# Mutating a minibinder against a DUF1653 domain

A surface that mixes hydrophobic side chains, charges of both signs and exposed strand backbone poses a difficult chemical problem. A binder must cover the nonpolar groups while replacing the water it strips from the polar ones. The target here, a DUF1653 domain-containing protein from Erysipelotrichaceae, presents such a surface to a 66-residue minibinder.

Target sequence: MDREIIAGKLYRHFKGNVYLIDGIGMDADNNAQVVLYRDVRQPNRTWVRSYDEFISEVDREKYPDVKQHYRFEEIPGVDESNIGKACLGCRKILQCLEIEESGCQYSMA

Starting binder: PLSRATLERIARIALRHRRERGVEVAEMTVPDPVPAAEADPPDDGPQVVVDLVDGRMTVSAVERRQ

In silico complex, binder last:
Amino acid sequence: MDREIIAGKLYRHFKGNVYLIDGIGMDADNNAQVVLYRDVRQPNRTWVRSYDEFISEVDREKYPDVKQHYRFEEIPGVDESNIGKACLGCRKILQCLEIEESGCQYSMA
Amino acid sequence: PLSRATLERIARIALRHRRERGVEVAEMTVPDPVPAAEADPPDDGPQVVVDLVDGRMTVSAVERRQ
Repeated sequence: MDREIIAGKLYRHFKGNVYLIDGIGMDADNNAQVVLYRDVRQPNRTWVRSYDEFISEVDREKYPDVKQHYRFEEIPGVDESNIGKACLGCRKILQCLEIEESGCQYSMA
Repeated sequence: PLSRATLERIARIALRHRRERGVEVAEMTVPDPVPAAEADPPDDGPQVVVDLVDGRMTVSAVERRQ
């Protein structure tokens, strides 16, 4: 039930993009956590969302044909140490990391 | 939608994270929300975009799409 999001690991969003987790932030005042993450092909922009939403399941009413269970799922066997300094932001980074370039995990039909 | 106070709290978290990694941030702003069509967010859930250009960090809520 409780998933752990690990900084430095790569996660695939159910629409197909791959994200690097830069870190987990915590607001000590209300014990809220946030996840900071970047698209590995567009690393100039950082996204932030609540930890609870990051680990949540795909909305099946909105995306009934998506096969992925969670909005973000860890890509096993790879982490930031596999990304060379010249590779982040590269159009071929998924090939370099030997990650399947599935462009979409939800049906277009 | 995210409140201004929540955005400022997230901004401080993001700023601390950058500085812990040695990234210099000279200025931080919290502008008005950015339309989803312009931001192109990963999905339709609530989220914040952080841009860092020339030592200036901006922290913006993304308006919900549909």

All structures and statements about binding here come from computation, not experiment. The starting binder meets the target through its first helix, a long loop and its second strand, which pairs with the target's strand at T46 and V48. Each round mutates the best binder so far, called the reference.

## Round 1: P to V at position 31

Binder P31 lies in a loop and has no steady contact with the target. In a word, the prediction for this mutation is better, and V31 enters the reference. The valine makes no steady contact either, and binder H17 stops packing on target L36, so the contacts do not explain the gain.

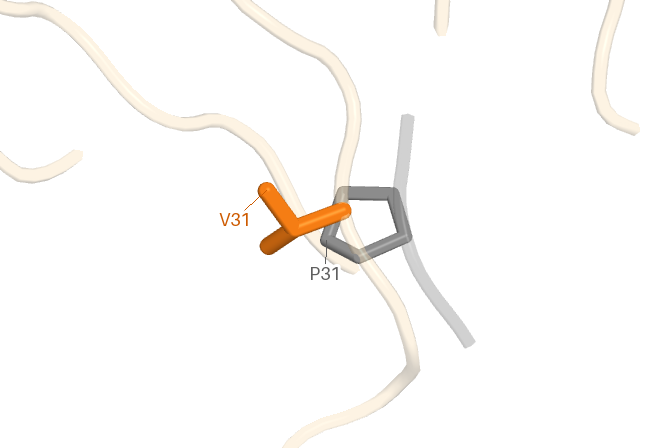
P to V at position 31, with no target residue near enough to draw; close-ups show the old side chain in gray, the new in orange and target residues in blue. Dashes in these pictures mark polar contacts in a single prediction; the text goes by what most predictions agree on, which may be fewer bonds.

## Round 2: R to E at position 18, V to T at position 50

Binder R18, in the first helix, packs on target R38 despite their like charges and hydrogen-bonds to target T46 and the P43 backbone. Binder V50, in the second strand, packs on T46 and pairs with its backbone.

These mutations probably impair binding, and the reference stands. T50 keeps the pairing and adds a hydrogen bond to the T46 backbone. E18 loses the arginine's contacts and lies near target D22, where repulsion is a plausible, though unisolated, cause.

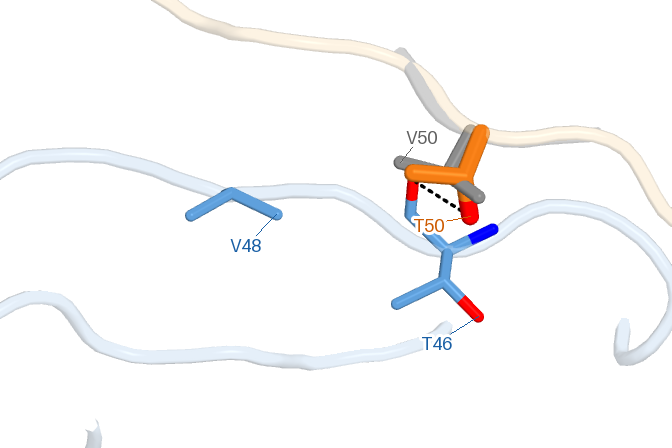
V to T at position 50, with target T46 and V48.

## Round 3: H to A at position 17, D to E at position 40

Helical H17 of the binder packs on target D22 and hydrogen-bonds to its backbone, while D40, in the loop, only grazes target W47. Upon mutation, the complex is predicted to form more readily, and both changes are kept.

A17 packs on target L36, and E40 remains peripheral. Binder I13 gains packing on target D27, and binder R18 gains packing and a salt bridge with target D22. That bridge may help, but neither mutation can be credited alone.

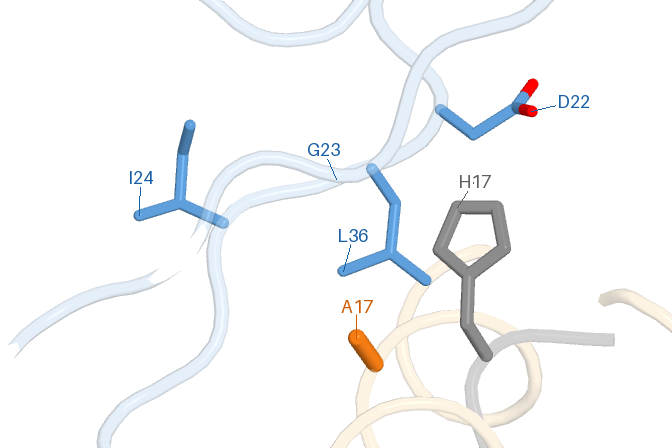
H to A at position 17, with target D22, G23, I24 and L36.

## Round 4: A to V at position 39, V to I at position 48

Binder A39, in the loop, packs on target W47 and hydrogen-bonds through its backbone to target R45. Binder V48, in the second strand, pairs with and packs on the target's own V48. Applied to this binder, the mutations are predicted to be beneficial, and both join the reference.

Those contacts persist, and V39 also packs on R45. Binder S3 and T6 now engage target D29 and D27, respectively, while binder R9 loses its salt bridges to both. The slightly larger hydrophobic side chains may fill the interface better, though their contributions are not separable.

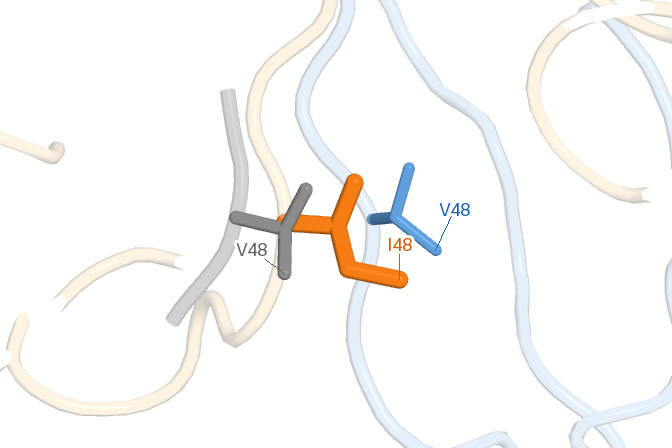
V to I at position 48, with target V48.

## Round 5: P to L at position 1, R to Q at position 21

The binder's terminal P1 brushes target D29, and its helical R21 hydrogen-bonds to the backbone of target I83 and G84. The one-word forecast is worse, so neither mutation is kept.

L1 has no steady contact, and Q21 bonds to target D22 instead. Binder S3 and T6 lose their hold on target D29 and D27, although binder R9 regains its D27 salt bridge. Glutamine may be too short to reach arginine's partners.

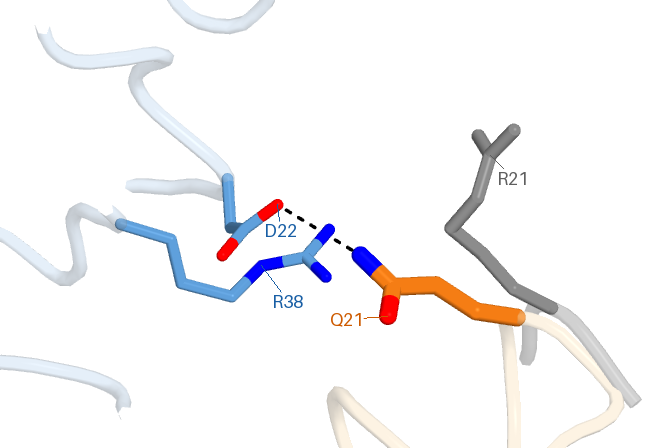
R to Q at position 21, with target D22 and R38 and the old binder overlaid on the new pose.

## Round 6: V to E at position 50, D to H at position 51

In the binder's second strand, V50 pairs with target T46 and D51 forms a salt bridge with target R45. The mutations probably impair binding severely and are discarded. No reliable pose emerges, so new contacts cannot be assigned. Burying a carboxylate at the strand junction, removing the partner of R45, or both could be responsible.

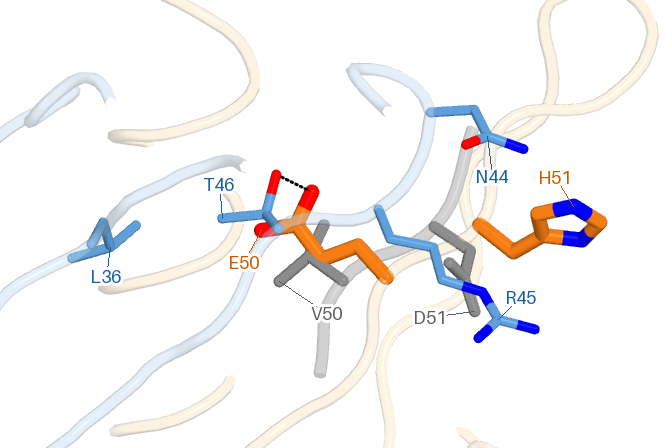
V to E at position 50 and D to H at position 51, with target L36, N44, R45 and T46.

## Round 7: T to V at position 6, L to K at position 52

Binder T6, early in the helix, packs on target D27 and hydrogen-bonds to D29. Binder L52, in the second strand, pairs with the target N44 backbone. With these mutations, the complex is expected to form far less readily, and the reference is retained.

K52 preserves the pairing, but V6 merely skims target N30, and binder S3 releases D29. Losing threonine's hydroxyl may loosen this end of the helix, although a cost from the lysine cannot be excluded.

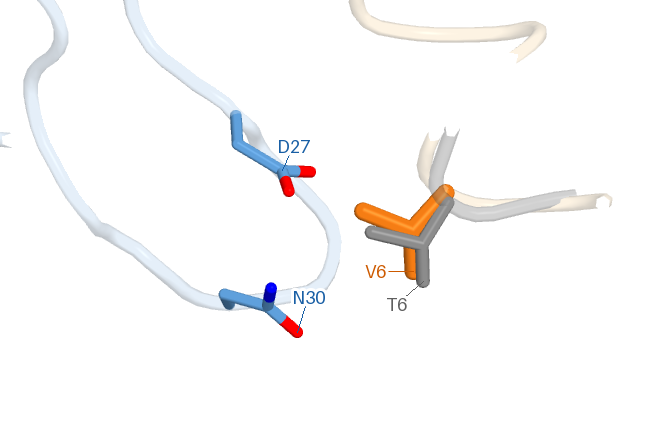
T to V at position 6, with target D27 and N30 and the old binder overlaid on the new pose.

## Round 8: L to E at position 2, L to I at position 52

Binder L2, ahead of the helix, lightly touches target D27, D29 and N30, while L52 pairs with target N44. The mutations are predicted to be highly detrimental to binding and are dropped.

E2 makes no steady contact, I52 loses the backbone pairing, and the binder's S3 and T6 contacts with D29 and D27 lapse. The aspartates may repel glutamate, and isoleucine's branching near the backbone may disturb the strand's end.

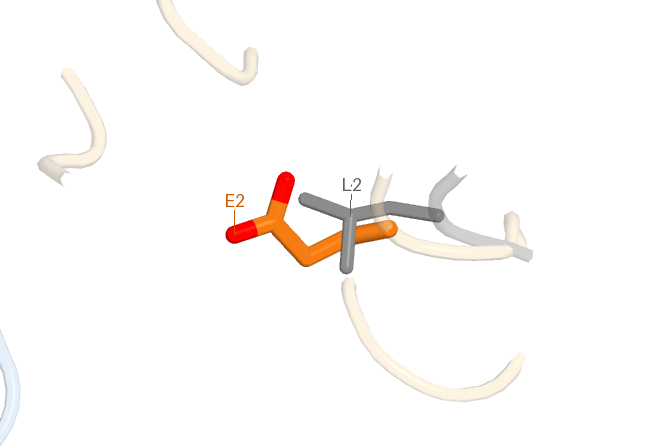
L to E at position 2, with the old binder overlaid on the new pose and no target residue near enough to draw.

## Round 9: P to K at position 1, R to W at position 18

Binder P1 scarcely meets target D29. Binder R18 now forms a salt bridge with target D22, packs on R38 and hydrogen-bonds to T46 and the N44 backbone. Summed up briefly, the prediction is much worse, and the reference holds.

The pose shifts, K1 finds no steady partner, and W18 only packs on T46. A bulky, neutral ring probably cannot replace arginine's polar network, though the terminal mutation may contribute.

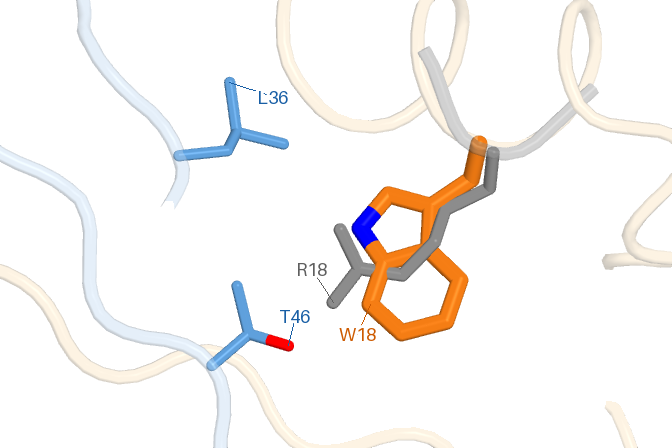
R to W at position 18, with target L36 and T46 and the old binder overlaid on the new pose.

## Round 10: R to P at position 18

This round changes only binder R18, which links target D22, R38, N44 and T46. The mutation probably weakens binding greatly and is not adopted. P18 has no steady contact, and binder A14 stops packing on target T46. The loss belongs to this position, but may reflect proline's distortion of the helix as well as the missing arginine.

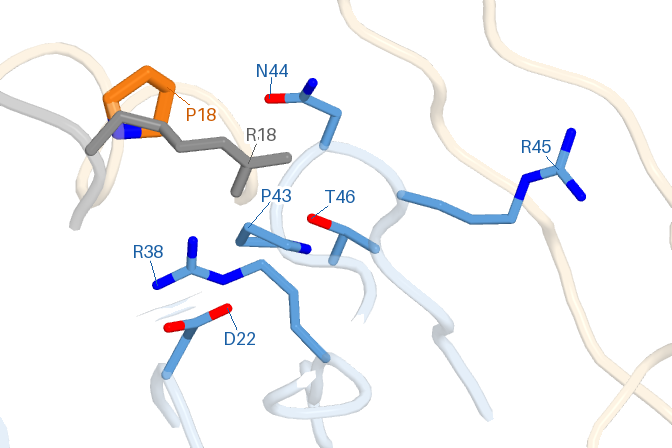
R to P at position 18, with target D22, R38 and P43 through T46.

## Round 11: I to Y at position 10, A to S at position 17

On the binder helix, I10 packs against target V34, L36 and V48, and A17 against target D22. Upon these mutations, the modelled complex forms much less readily, leaving the reference unchanged.

Y10 keeps V34 and V48 but loses L36, which S17 only grazes. Binder S3 and T6 again lose contacts with target D29 and D27. Tyrosine may fit this aliphatic patch poorly, though serine's share is unknown.

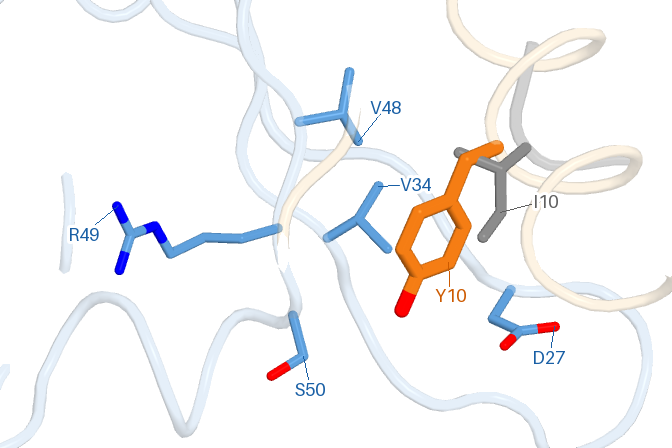
I to Y at position 10, with target D27, V34, V48, R49 and S50 and the old binder overlaid on the new pose.

## Round 12: R to Y at position 9, R to I at position 21

Both arginines lie in the binder helix, R9 brushing target M26 and R21 bonding to the target backbone at I83 and G84. Applied here, the mutations are predicted to be strongly detrimental, and both are set aside.

Y9 stays marginal near target G25 and M26, and I21 only skims target R38, K85 and L88. Helix packing on target V34 and T46 also lapses. As with glutamine, the lost backbone bonds from position 21 are a plausible cause.

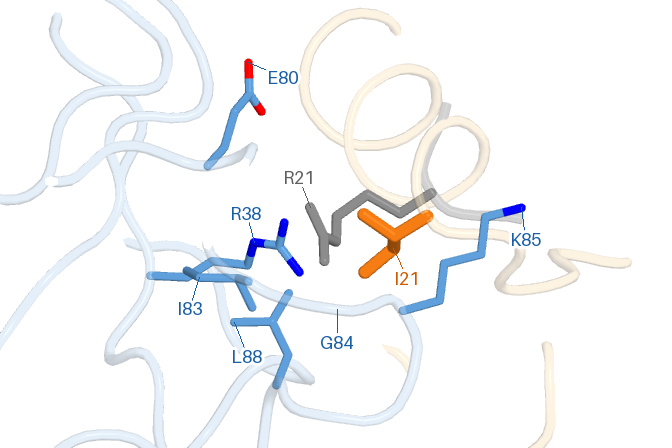
R to I at position 21, with target R38, E80, I83, G84, K85 and L88.

## Round 13: S to H at position 3, P to Q at position 46

Binder S3 hydrogen-bonds to target D29 through both side chain and backbone, and binder P46, in the loop, packs on target W47. In brief, the forecast is far worse, and the reference remains.

The pose shifts, H3 has no steady contact, and Q46 trades W47 for a backbone hydrogen bond to target E53. Binder I10 leaves target L36 and V48, suggesting that one or both mutations unseat the helix.

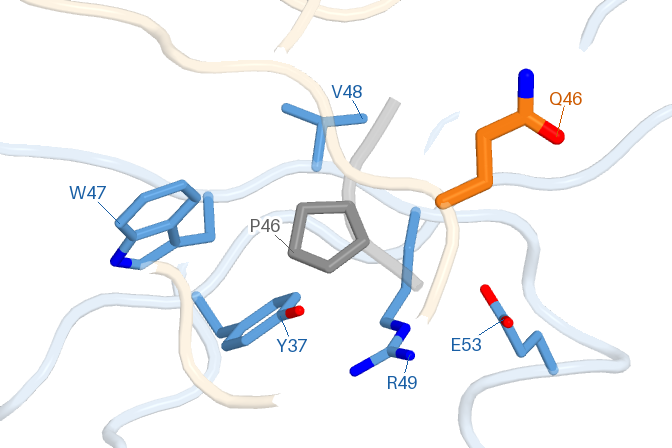
P to Q at position 46, with target Y37, W47, V48, R49 and E53.

## Round 14: V to L at position 49, V to N at position 50

In the binder's second strand, V49 packs on target R45 and W47, and V50 pairs with target T46. These mutations probably impair binding greatly and are not carried forward. The model finds no dependable pose. Both replacements favor strand geometry less than valine, which may undermine the pairing.

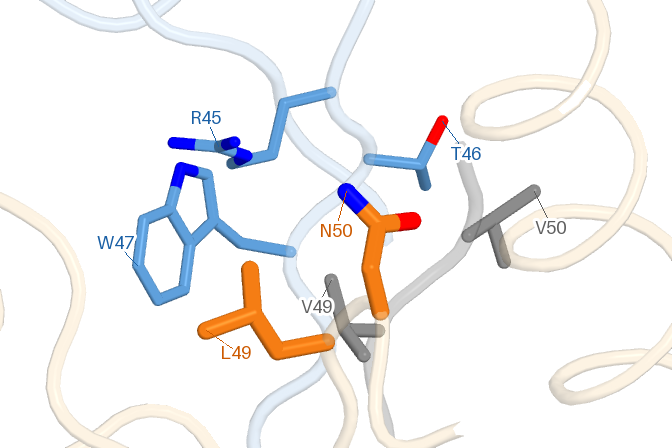
V to L at position 49 and V to N at position 50, with target R45, T46 and W47.

## Round 15: I to M at position 10, V to M at position 62

Binder I10 rests on target V34, L36 and V48, whereas V62, in the third strand, hardly reaches target W47. With the methionines, the complex is predicted to form far less readily, and the reference stays. No credible pose is available to explain this. Position 10 may need isoleucine's compact shape, or M62 may disturb the binder's fold.

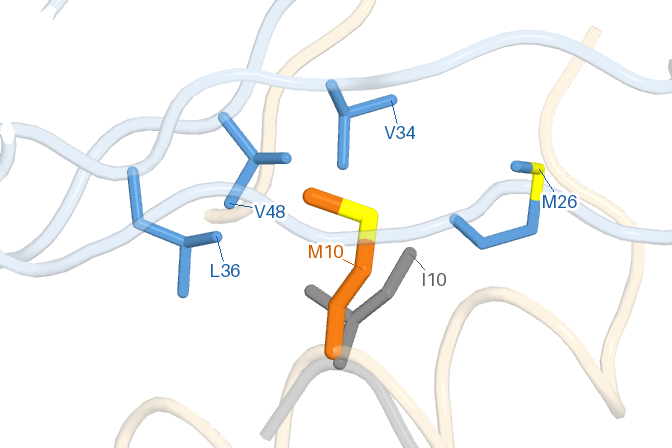
I to M at position 10, with target M26, V34, L36 and V48 and the variant overlaid on the earlier pose.

## Round 16: A to H at position 17

Binder A17 packs on target D22, and this mutation restores the starting histidine. It is predicted to be roughly neutral for binding, so A17 stays.

H17 packs on and hydrogen-bonds to D22, while binder A14 loses target T46 and binder R18 loses its bond to target N44. These changes may cancel, which cautions against crediting alanine alone for the gain in round 3.

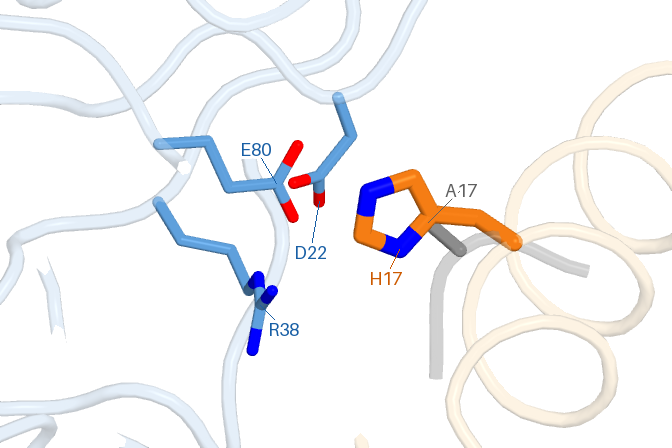
A to H at position 17, with target D22, R38 and E80.

## Round 17: R to H at position 18, L to I at position 52

Binder R18 holds its network with target D22, R38, N44 and T46, and binder L52 pairs with N44. In a word, the prediction is worse, and the reference is kept.

H18 retains only the T46 hydrogen bond, and I52 again loses its pairing. Histidine probably lacks the reach and charge to bridge to D22, although either mutation could account for the decline.

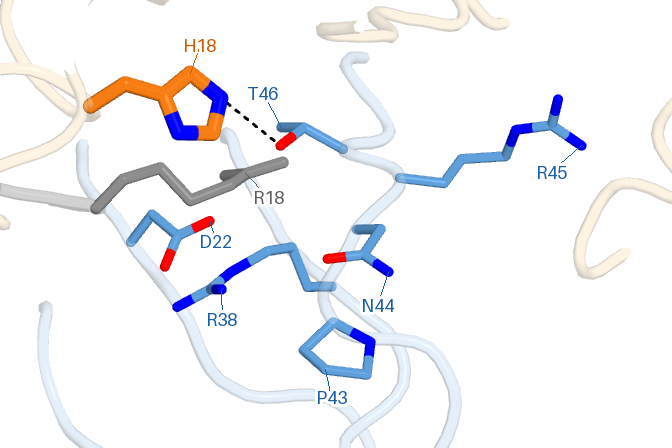
R to H at position 18, with target D22, R38 and P43 through T46.

## The resulting binder

The best design is the reference from round 4, carrying A17, V31, V39, E40 and I48. It is predicted to bind far better than the starting binder, with a confidently modelled interface.

Final binder: PLSRATLERIARIALRARRERGVEVAEMTVVDPVPAAEVEPPDDGPQIVVDLVDGRMTVSAVERRQ

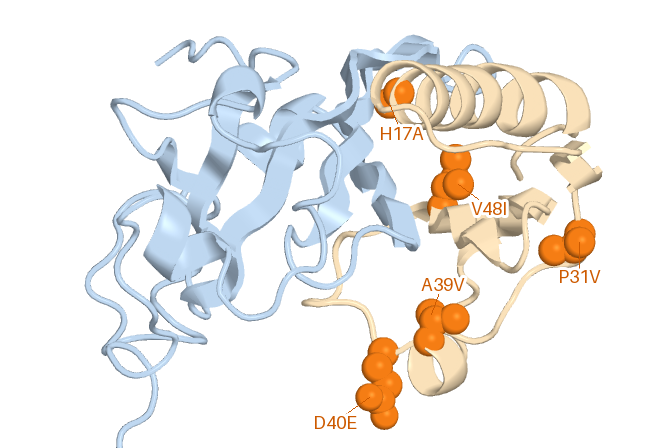
The final complex, with the target pale blue, the binder pale orange and side chains that differ from the start as orange spheres.

## What the target asks of a binder

The predictions favor a binder strand, positions 47 to 52, paired with target V48, T46 and N44. It carries branched hydrophobic residues at 48 to 50, an aspartate at 51 for target R45, and leucine at 52. In the loop, binder V39, P41, P42 and P46 cover target W47, while binder D43 pairs with target R49 and R71, and binder D44 with target K62. Most of these loop contacts are untested by mutation.

Along the helix, the predictions favor isoleucine at 10 for target V34, L36 and V48, arginine at 18 for target D22, N44 and T46, and arginine at 21 for the target's I83 and G84 backbone. Small hydroxyl side chains at 3 and 6 suit target D29, and position 17 accepts alanine or histidine.

They disfavor polar residues at 50, acid beside the target's aspartates, tyrosine or methionine at 10, isoleucine at 52, and replacement of R18 or R21. Because most mutations come in pairs, these preferences are inferences, best supported at position 18, where every replacement accompanies weaker predicted binding.